# Reading the interface between a minibinder and GemA

A phenylalanine stood out on the modeled surface of the bacterial regulatory protein GemA, an aromatic ring in a largely helical site rich in lysine, arginine and aspartate. The binder facing it was a 72-residue miniprotein with two helices. All structures and outcomes here were computed rather than measured, so every effect on binding is a prediction.

Target sequence: MQGSQGKDFARKKDLAIIHAAKKRMGLDDESYRDLLEGVTSKGGTKQGKRSAADLTASERQAVIAEMERLGGQTAPRLKGKRIQPADERAPLLSKVYALLYHLDLSIEYALGILKQMFKDKAPARLEWANSSQLHKLVAALEYHKKRSAAKQ

Starting binder sequence: NEEIQELLNKILYMIKGSLYEIKDRVDDIYYELTEKLPDKEKEKLKKIYKKINKILEKIIEKIKKIQRRFNQ

Co-folded model of the target and the binder:
Amino acid sequence: MQGSQGKDFARKKDLAIIHAAKKRMGLDDESYRDLLEGVTSKGGTKQGKRSAADLTASERQAVIAEMERLGGQTAPRLKGKRIQPADERAPLLSKVYALLYHLDLSIEYALGILKQMFKDKAPARLEWANSSQLHKLVAALEYHKKRSAAKQ
Amino acid sequence: NEEIQELLNKILYMIKGSLYEIKDRVDDIYYELTEKLPDKEKEKLKKIYKKINKILEKIIEKIKKIQRRFNQ
Repeated sequence: MQGSQGKDFARKKDLAIIHAAKKRMGLDDESYRDLLEGVTSKGGTKQGKRSAADLTASERQAVIAEMERLGGQTAPRLKGKRIQPADERAPLLSKVYALLYHLDLSIEYALGILKQMFKDKAPARLEWANSSQLHKLVAALEYHKKRSAAKQ
Repeated sequence: NEEIQELLNKILYMIKGSLYEIKDRVDDIYYELTEKLPDKEKEKLKKIYKKINKILEKIIEKIKKIQRRFNQ
């Protein structure tokens, strides 16, 4: 979305959007920085960027689009992170998002895996998955990654 | 009126965006330093980092509260 405002306004708005998405997705700092690096390395052969403040306008839009693809919508049933397994779940969620990005897979693909594993107990959103479900999802995605690397 | 509303929205986004830019720079410095420091020094730096993040979060929440009052 581009308004009639200057480039500085657009940049500040993009930064606010990116940080809001980080919070909505429950990304820890490491996974967030890995996501930024992964998205920004696609446009060149050099190391990607790990700070939103360093992004160009096109890079910010790419990051926003990727975060929307990975995070989808808000999870209105839960305000923020789940309480009891929150510390354990946060790293698992972050790892799931990083694996999906690395494998170029969608949130819908990950939800499909959970649906196959858990049927009527599968969560509608990744943010709603319990620690056991996330562990199994990470294991499935790591297996996918290993098979993809073996085939080159 | 409409001009004032547009100016207010611009000011609020500029402030919020600037605070998040500061946070990005604080994060950059923190992670760069922790790669080079022994564990004891990392713990001291981590405490300072957490204090800075708490201050930034409080300020950002105040900005959000102002936004809600103006956009009521």

The binder's first helix lay along the site. At one end, its Lys10, Tyr13 and Met14 gathered around target Phe9. In the middle, binder Ser18 hydrogen-bonded to target Lys12, Tyr20 rested against target Ala16 and His19, and Glu21 paired with target Arg11 and Lys12. Farther along, binder Asp24, Arg25, Asp28 and Tyr31 met a polar patch that included target Arg33, Ser51 and Asp54.

Each step applied substitutions to the template, the best design up to that point, and was judged against it. Substitutions always refer to the binder.

## Carboxylates on the binder's first helix

In step 1, E21P+E61G was annotated as strongly affinity-reducing in the prediction. Binder Glu21 had formed salt bridges with target Arg11 and Lys12 and leaned against Leu15, while Glu61, on the second helix, had only grazed target Lys23. The variant could not be placed reliably on the target. Proline removes the charge and disrupts helical hydrogen bonding, and glycine also destabilizes helices, so both pairing and fold may have suffered.

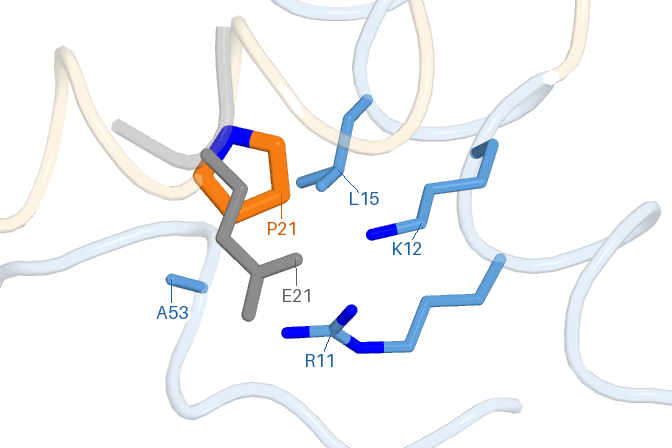
E21P overlaid on the template's pose near target Arg11, Lys12 and Leu15, with the old side chain gray, the new one orange and target residues blue. The close-ups each come from a single predicted structure, whose polar contacts are dashed; the text counts only contacts that most of the models share.

As far as predicted binding went, K16R+D28T in step 2 was detrimental. Binder Arg16 made fuller contact with target Ala16 than lysine had. However, Asp28 had held a salt bridge to target Arg33 and a hydrogen bond to Ser51, and the neutral threonine only brushed them. Binder Asp24 also traded its hydrogen bond from target His19 to Ser51. The lost charge pairing plausibly outweighed the added packing.

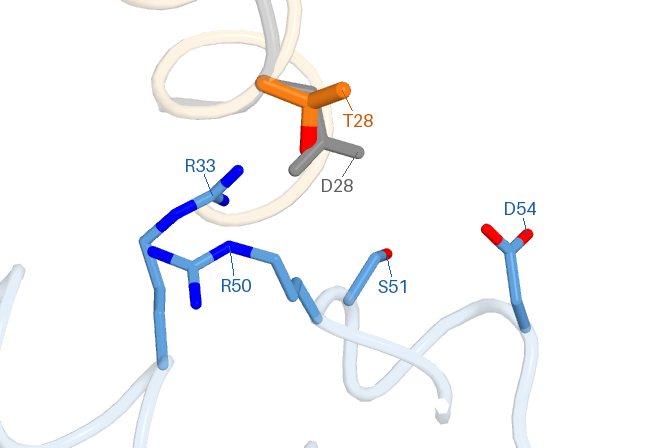
D28T beside target Arg33, Ser51 and Asp54.

With Y20Q+D28H in place in step 3, the target was predicted to be engaged far worse than by the template. No trustworthy arrangement emerged. Glutamine lacks the broad ring that binder Tyr20 had laid against target Ala16 and His19, and histidine lacks the negative charge that suited target Arg33. Either loss could have contributed.

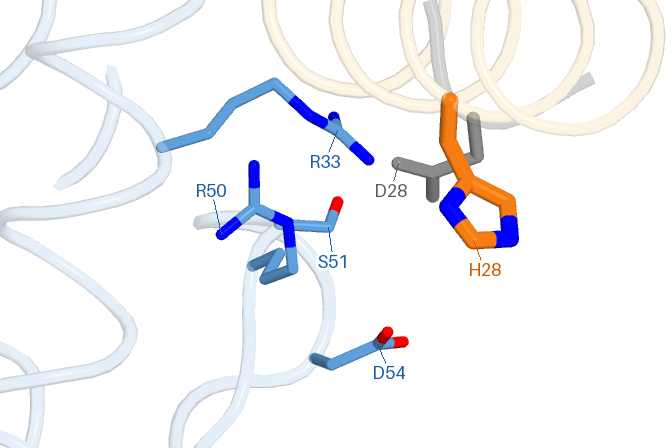
D28H overlaid on the template's pose near target Arg33, Ser51 and Asp54.

The D28H+K64E variant of step 4 was a worse predicted binder than the template. His28 rested against target Ser51 but retained neither the hydrogen bond nor the bridge to Arg33. Replacing binder Lys64 removed a positive charge near target Lys23, without forming a lasting new contact. Since His28 still allowed a defined complex here, Y20Q probably contributed to the larger loss in step 3. The starting design remained the template.

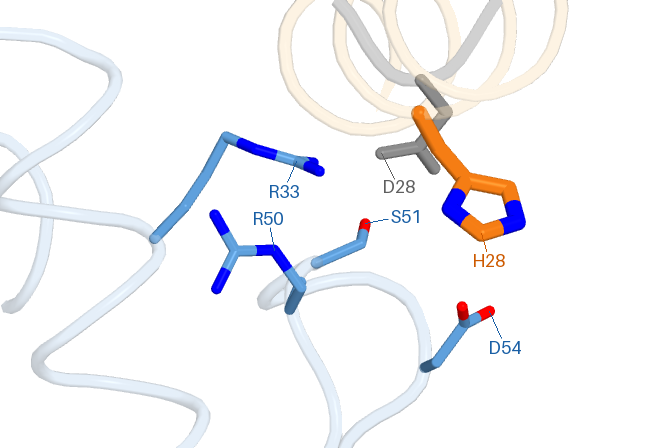
D28H among target Arg33, Ser51 and Asp54.

## From target Phe9 to the center of the site

The predicted annotation for step 5, K10R+K16L+T34K+I60V, was affinity-enhancing. Binder Arg10 lay against target Phe9 as lysine had, and Leu16, like its predecessor, only skimmed target Ala16. Lys34 just reached target Glu30, and Val60 stayed clear of the interface. Binder Tyr31 gained contact with Glu30 but lost its hydrogen bond to target Asp29, which now had binder Asp27 nearby. Arginine's flat guanidinium group can stack on an aromatic ring, but these contacts did not clearly explain the gain or single out a substitution. This variant became the template.

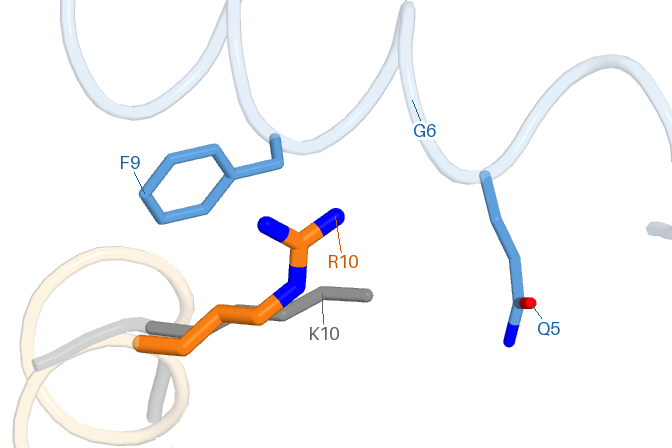
K10R near target Gln5, Gly6 and Phe9, with the previous binder overlaid on the new pose.

For modeled binding, E21K+K54E in step 6 was severely detrimental. Binder Lys21 lost the salt bridges to target Arg11 and Lys12 and made only glancing contact with target Leu15 and Ala53. Binder position 54 had no lasting contact before or after. The likeliest cause was therefore the charge reversal at 21, which replaced the partner of those basic residues with another positive group.

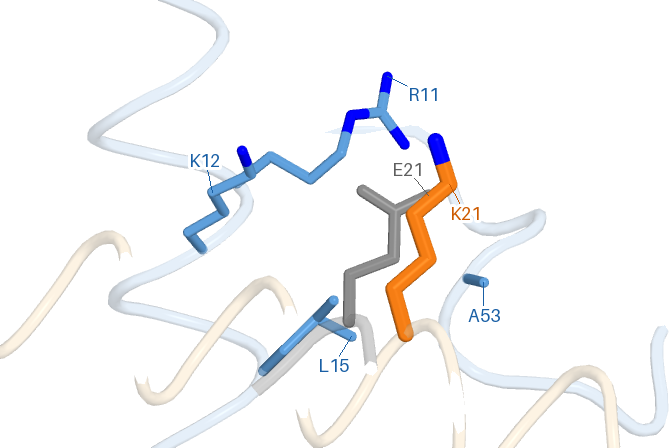
E21K near target Arg11, Lys12, Leu15 and Ala53.

Carrying L16M+Y20L+E21Q+Y49L, the step 7 design was expected to engage the target much less well than the template. Its position on the target was unresolved. Glutamine has roughly the shape of Glu21 but cannot form salt bridges, and leucine offers less surface than Tyr20 had spread over target Leu15, Ala16 and His19. Binder positions 16 and 49 had been marginal contacts, so suspicion fell on the central pair.

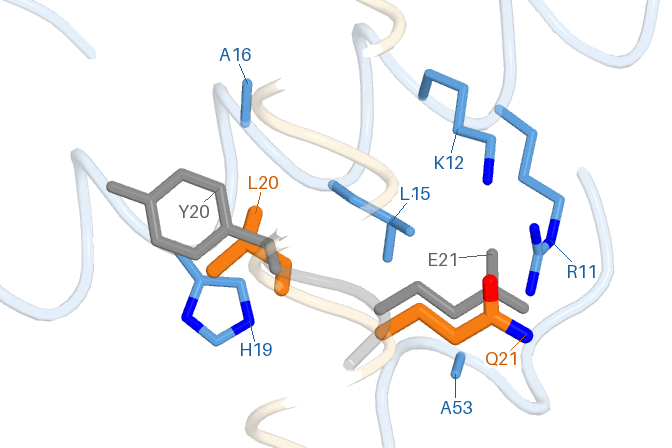
E21Q and Y20L overlaid on the template's pose near target Arg11, Lys12, Leu15, Ala16 and His19.

Step 8 gave R10V+D28S+E61W+Q72M, a far worse binder than the template by prediction. Valine kept contact with target Phe9, but Ser28 scarcely reached target Arg33 and Ser51. Trp61 gave up the salt bridge that binder Glu61 made to target Lys23 in this template, and position 72 remained away from the target. Removing carboxylates from basic partners seemed the best explanation.

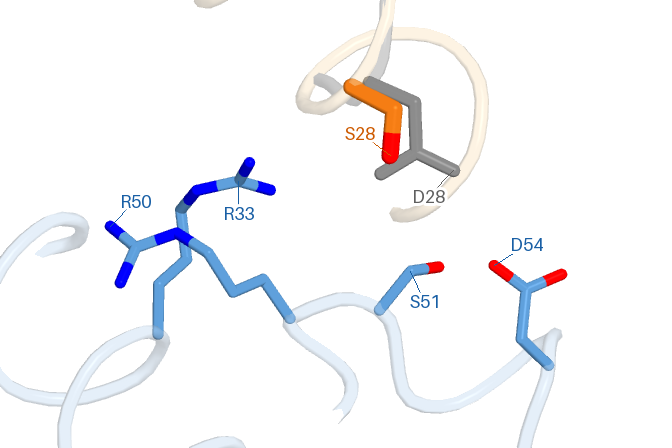
D28S beside target Arg33, Ser51 and Asp54.

In step 9, Y20R+E21R+N53A+K54R was annotated as sharply reducing predicted affinity. Modeling produced no dependable complex. Binder positions 53 and 54 had been outside the interface, whereas the arginines at 20 and 21 replaced an aromatic contact and an acidic anchor. Their positive charges would be expected to clash with a target helix already bearing Arg11 and Lys12.

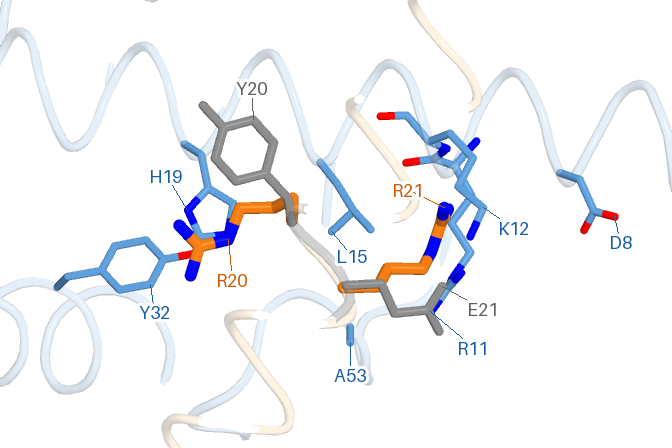
Y20R and E21R overlaid on the template's pose near target Arg11, Lys12, Leu15 and His19.

## The polar patch and the flanks

As for computed binding, E21K+D24E+R25Q+D28N in step 10 was highly detrimental. The variant had no credible placement. In the template, binder Asp24 had hydrogen-bonded to target His19 and the backbone of Ala53, a geometry that the longer glutamate might not reproduce. Binder Arg25 had bridged to target Asp54, a pairing unavailable to glutamine. With the acids at 21 and 28 also gone, individual costs could not be separated.

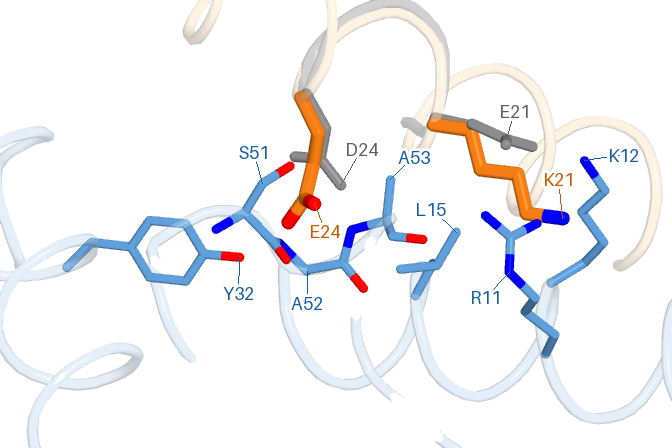
D24E and E21K overlaid on the template's pose near target Arg11, Lys12, Ser51 and Ala53.

With R10E+Y13K+Y31W+Y49S in step 11, predicted engagement fell far below the template's. Binder Glu10 kept contact with target Phe9 and gained a salt bridge to target Lys13. However, binder Tyr13 had covered target Phe9, Lys13 and Ala16, and its replacement touched only the target lysine. Trp31 lost contact with target Asp29, while binder Met14 and Tyr20 also shed some packing. The new bridge apparently could not make up for the thinner coverage.

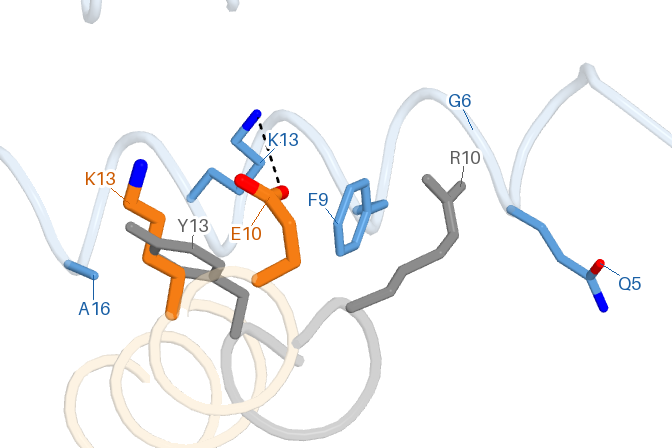
Y13K and R10E near target Phe9, Lys13 and Ala16.

## The binder's second helix and outer positions

The E35P+K64L variant of step 12 was a better predicted binder than the template. Neither new residue made a lasting contact with the target. Leucine removed the positive charge that binder Lys64 had held near target Lys23, which may have eased repulsion. K64E had removed it too, but any benefit there could have been masked by D28H. Pro35 might instead have altered the end of the binder's first helix, so the credit stayed shared. This variant became the template.

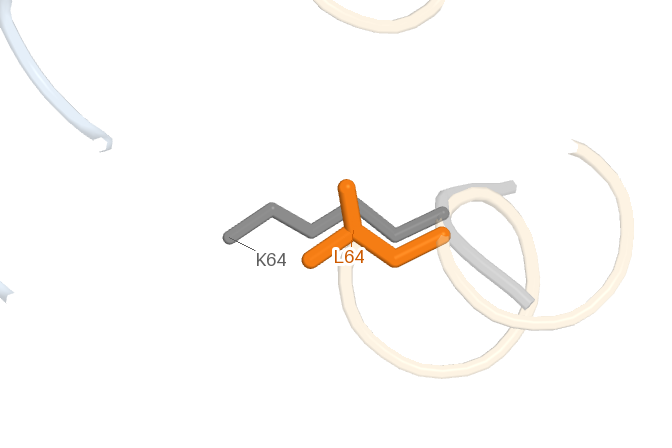
K64L, with no target residue near enough to be drawn.

The computed annotation for K50D+N53I in step 13 was affinity-neutral. Both positions lay on the binder's second helix, without persistent target contact before or after, which probably explains their tolerance. Binder Lys23 came near target Lys22 at no evident cost. The template was kept.

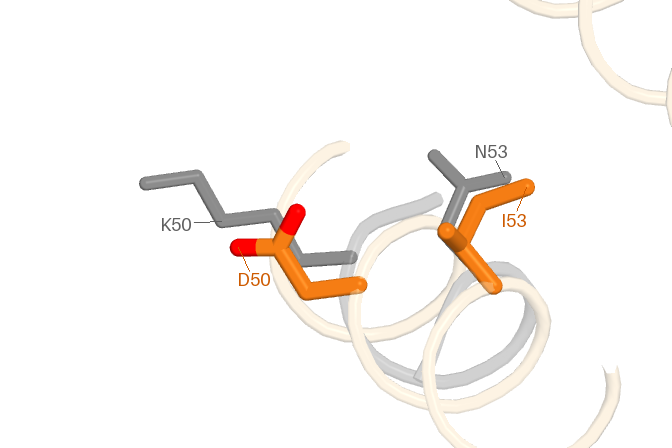
K50D and N53I, with no target residue within drawing range.

## Along the binder's contact face

For predicted binding, M14F+E21A in step 14 was very detrimental. No convincing complex was obtained. The flexible binder Met14 had fitted against target Asp8, Phe9 and Lys12, where a rigid ring might sit less easily. Yet alanine also removed the Glu21 salt bridges, so the result said little about phenylalanine alone.

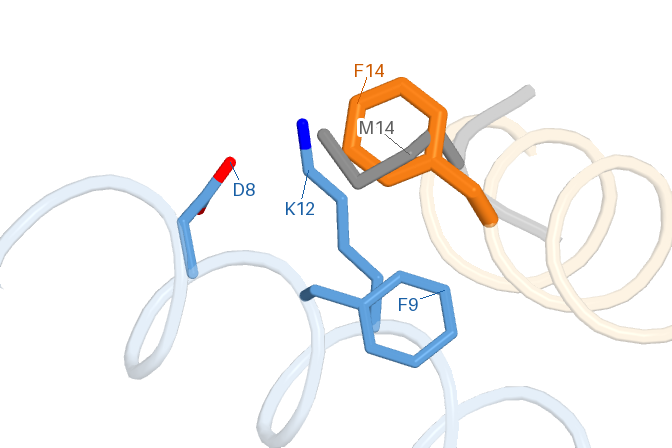
M14F overlaid on the template's pose near target Asp8, Phe9 and Lys12.

With N1S+D27N in step 15, the target was predicted to be engaged about as well as by the template. Binder Asn27 removed a negative charge near target Asp29 and lightly touched Asp29 and Arg33, while position 1 stayed off the target. The apparent repulsion had presumably been minor, and these substitutions were not carried forward.

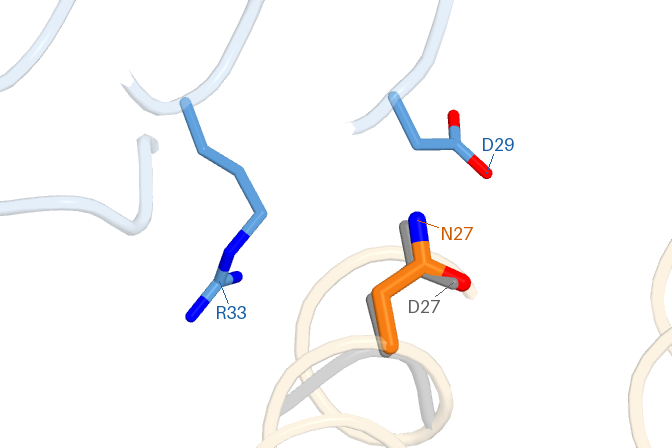
D27N beside target Asp29 and Arg33.

In step 16, the R10E+Y20F+E21R+Y31N variant was a much worse predicted binder than the template. Its binding mode was left uncertain. Phenylalanine preserved the ring at binder position 20, but Arg21 again set a positive charge where target Arg11 and Lys12 had met an acid. Asparagine also removed the Tyr31 ring from target Asp29 and Arg33. Glu10 had allowed a defined complex in step 11, making it a less likely sole cause.

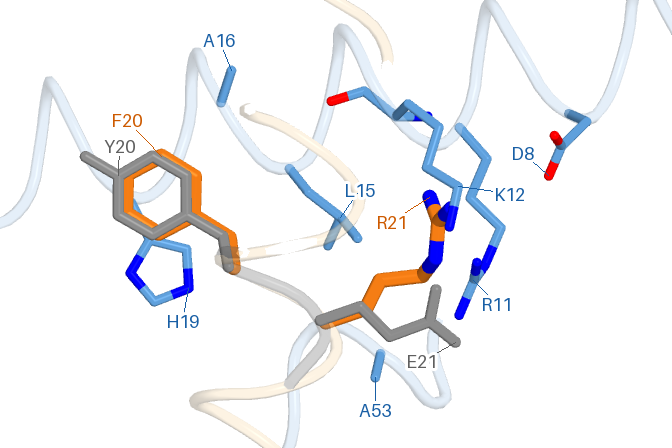
Y20F and E21R overlaid on the template's pose near target Arg11, Lys12, Ala16 and His19.

## The whole interface

The best design came from step 12 and carried K10R+K16L+T34K+E35P+I60V+K64L. It was predicted to bind far better than the starting design, with a confidently modeled interface.

Final binder sequence: NEEIQELLNRILYMILGSLYEIKDRVDDIYYELKPKLPDKEKEKLKKIYKKINKILEKIVEKILKIQRRFNQ

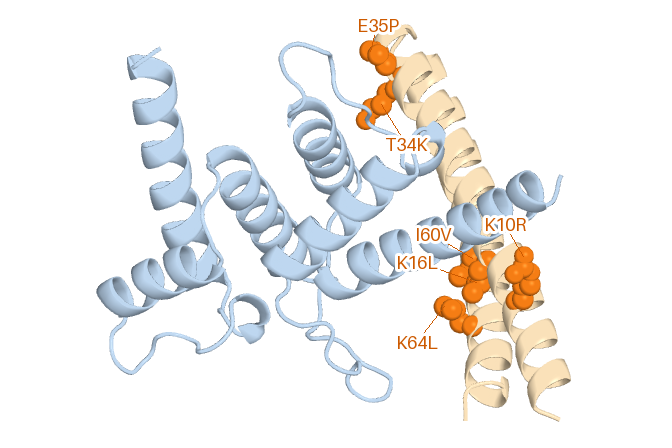
The final complex, with the target pale blue, the binder pale orange and side chains differing from the start as orange spheres.

The predictions favored an acid at binder position 21, facing target Arg11 and Lys12, and an aspartate at 28, facing target Arg33 and Ser51. Every variant replacing either was predicted to bind worse, although each carried other substitutions too. Between them, the favored design kept the short, hydrogen-bonding Asp24 at target His19 and Ala53, and the positive Arg25 at target Asp54.

Around these charges, the models favored broad packing: binder Tyr13 and Met14 with Arg10 at target Phe9, Tyr20 across target Leu15, Ala16 and His19, and Tyr31 against target Asp29 and Arg33. Both predicted gains came from peripheral substitutions that left the central residues intact, possibly helped by an uncharged side chain at binder position 64. The changes to avoid, on these predictions, were a positive or neutral residue at 21, loss of the carboxylate at 28, and nonaromatic replacements for the interface tyrosines.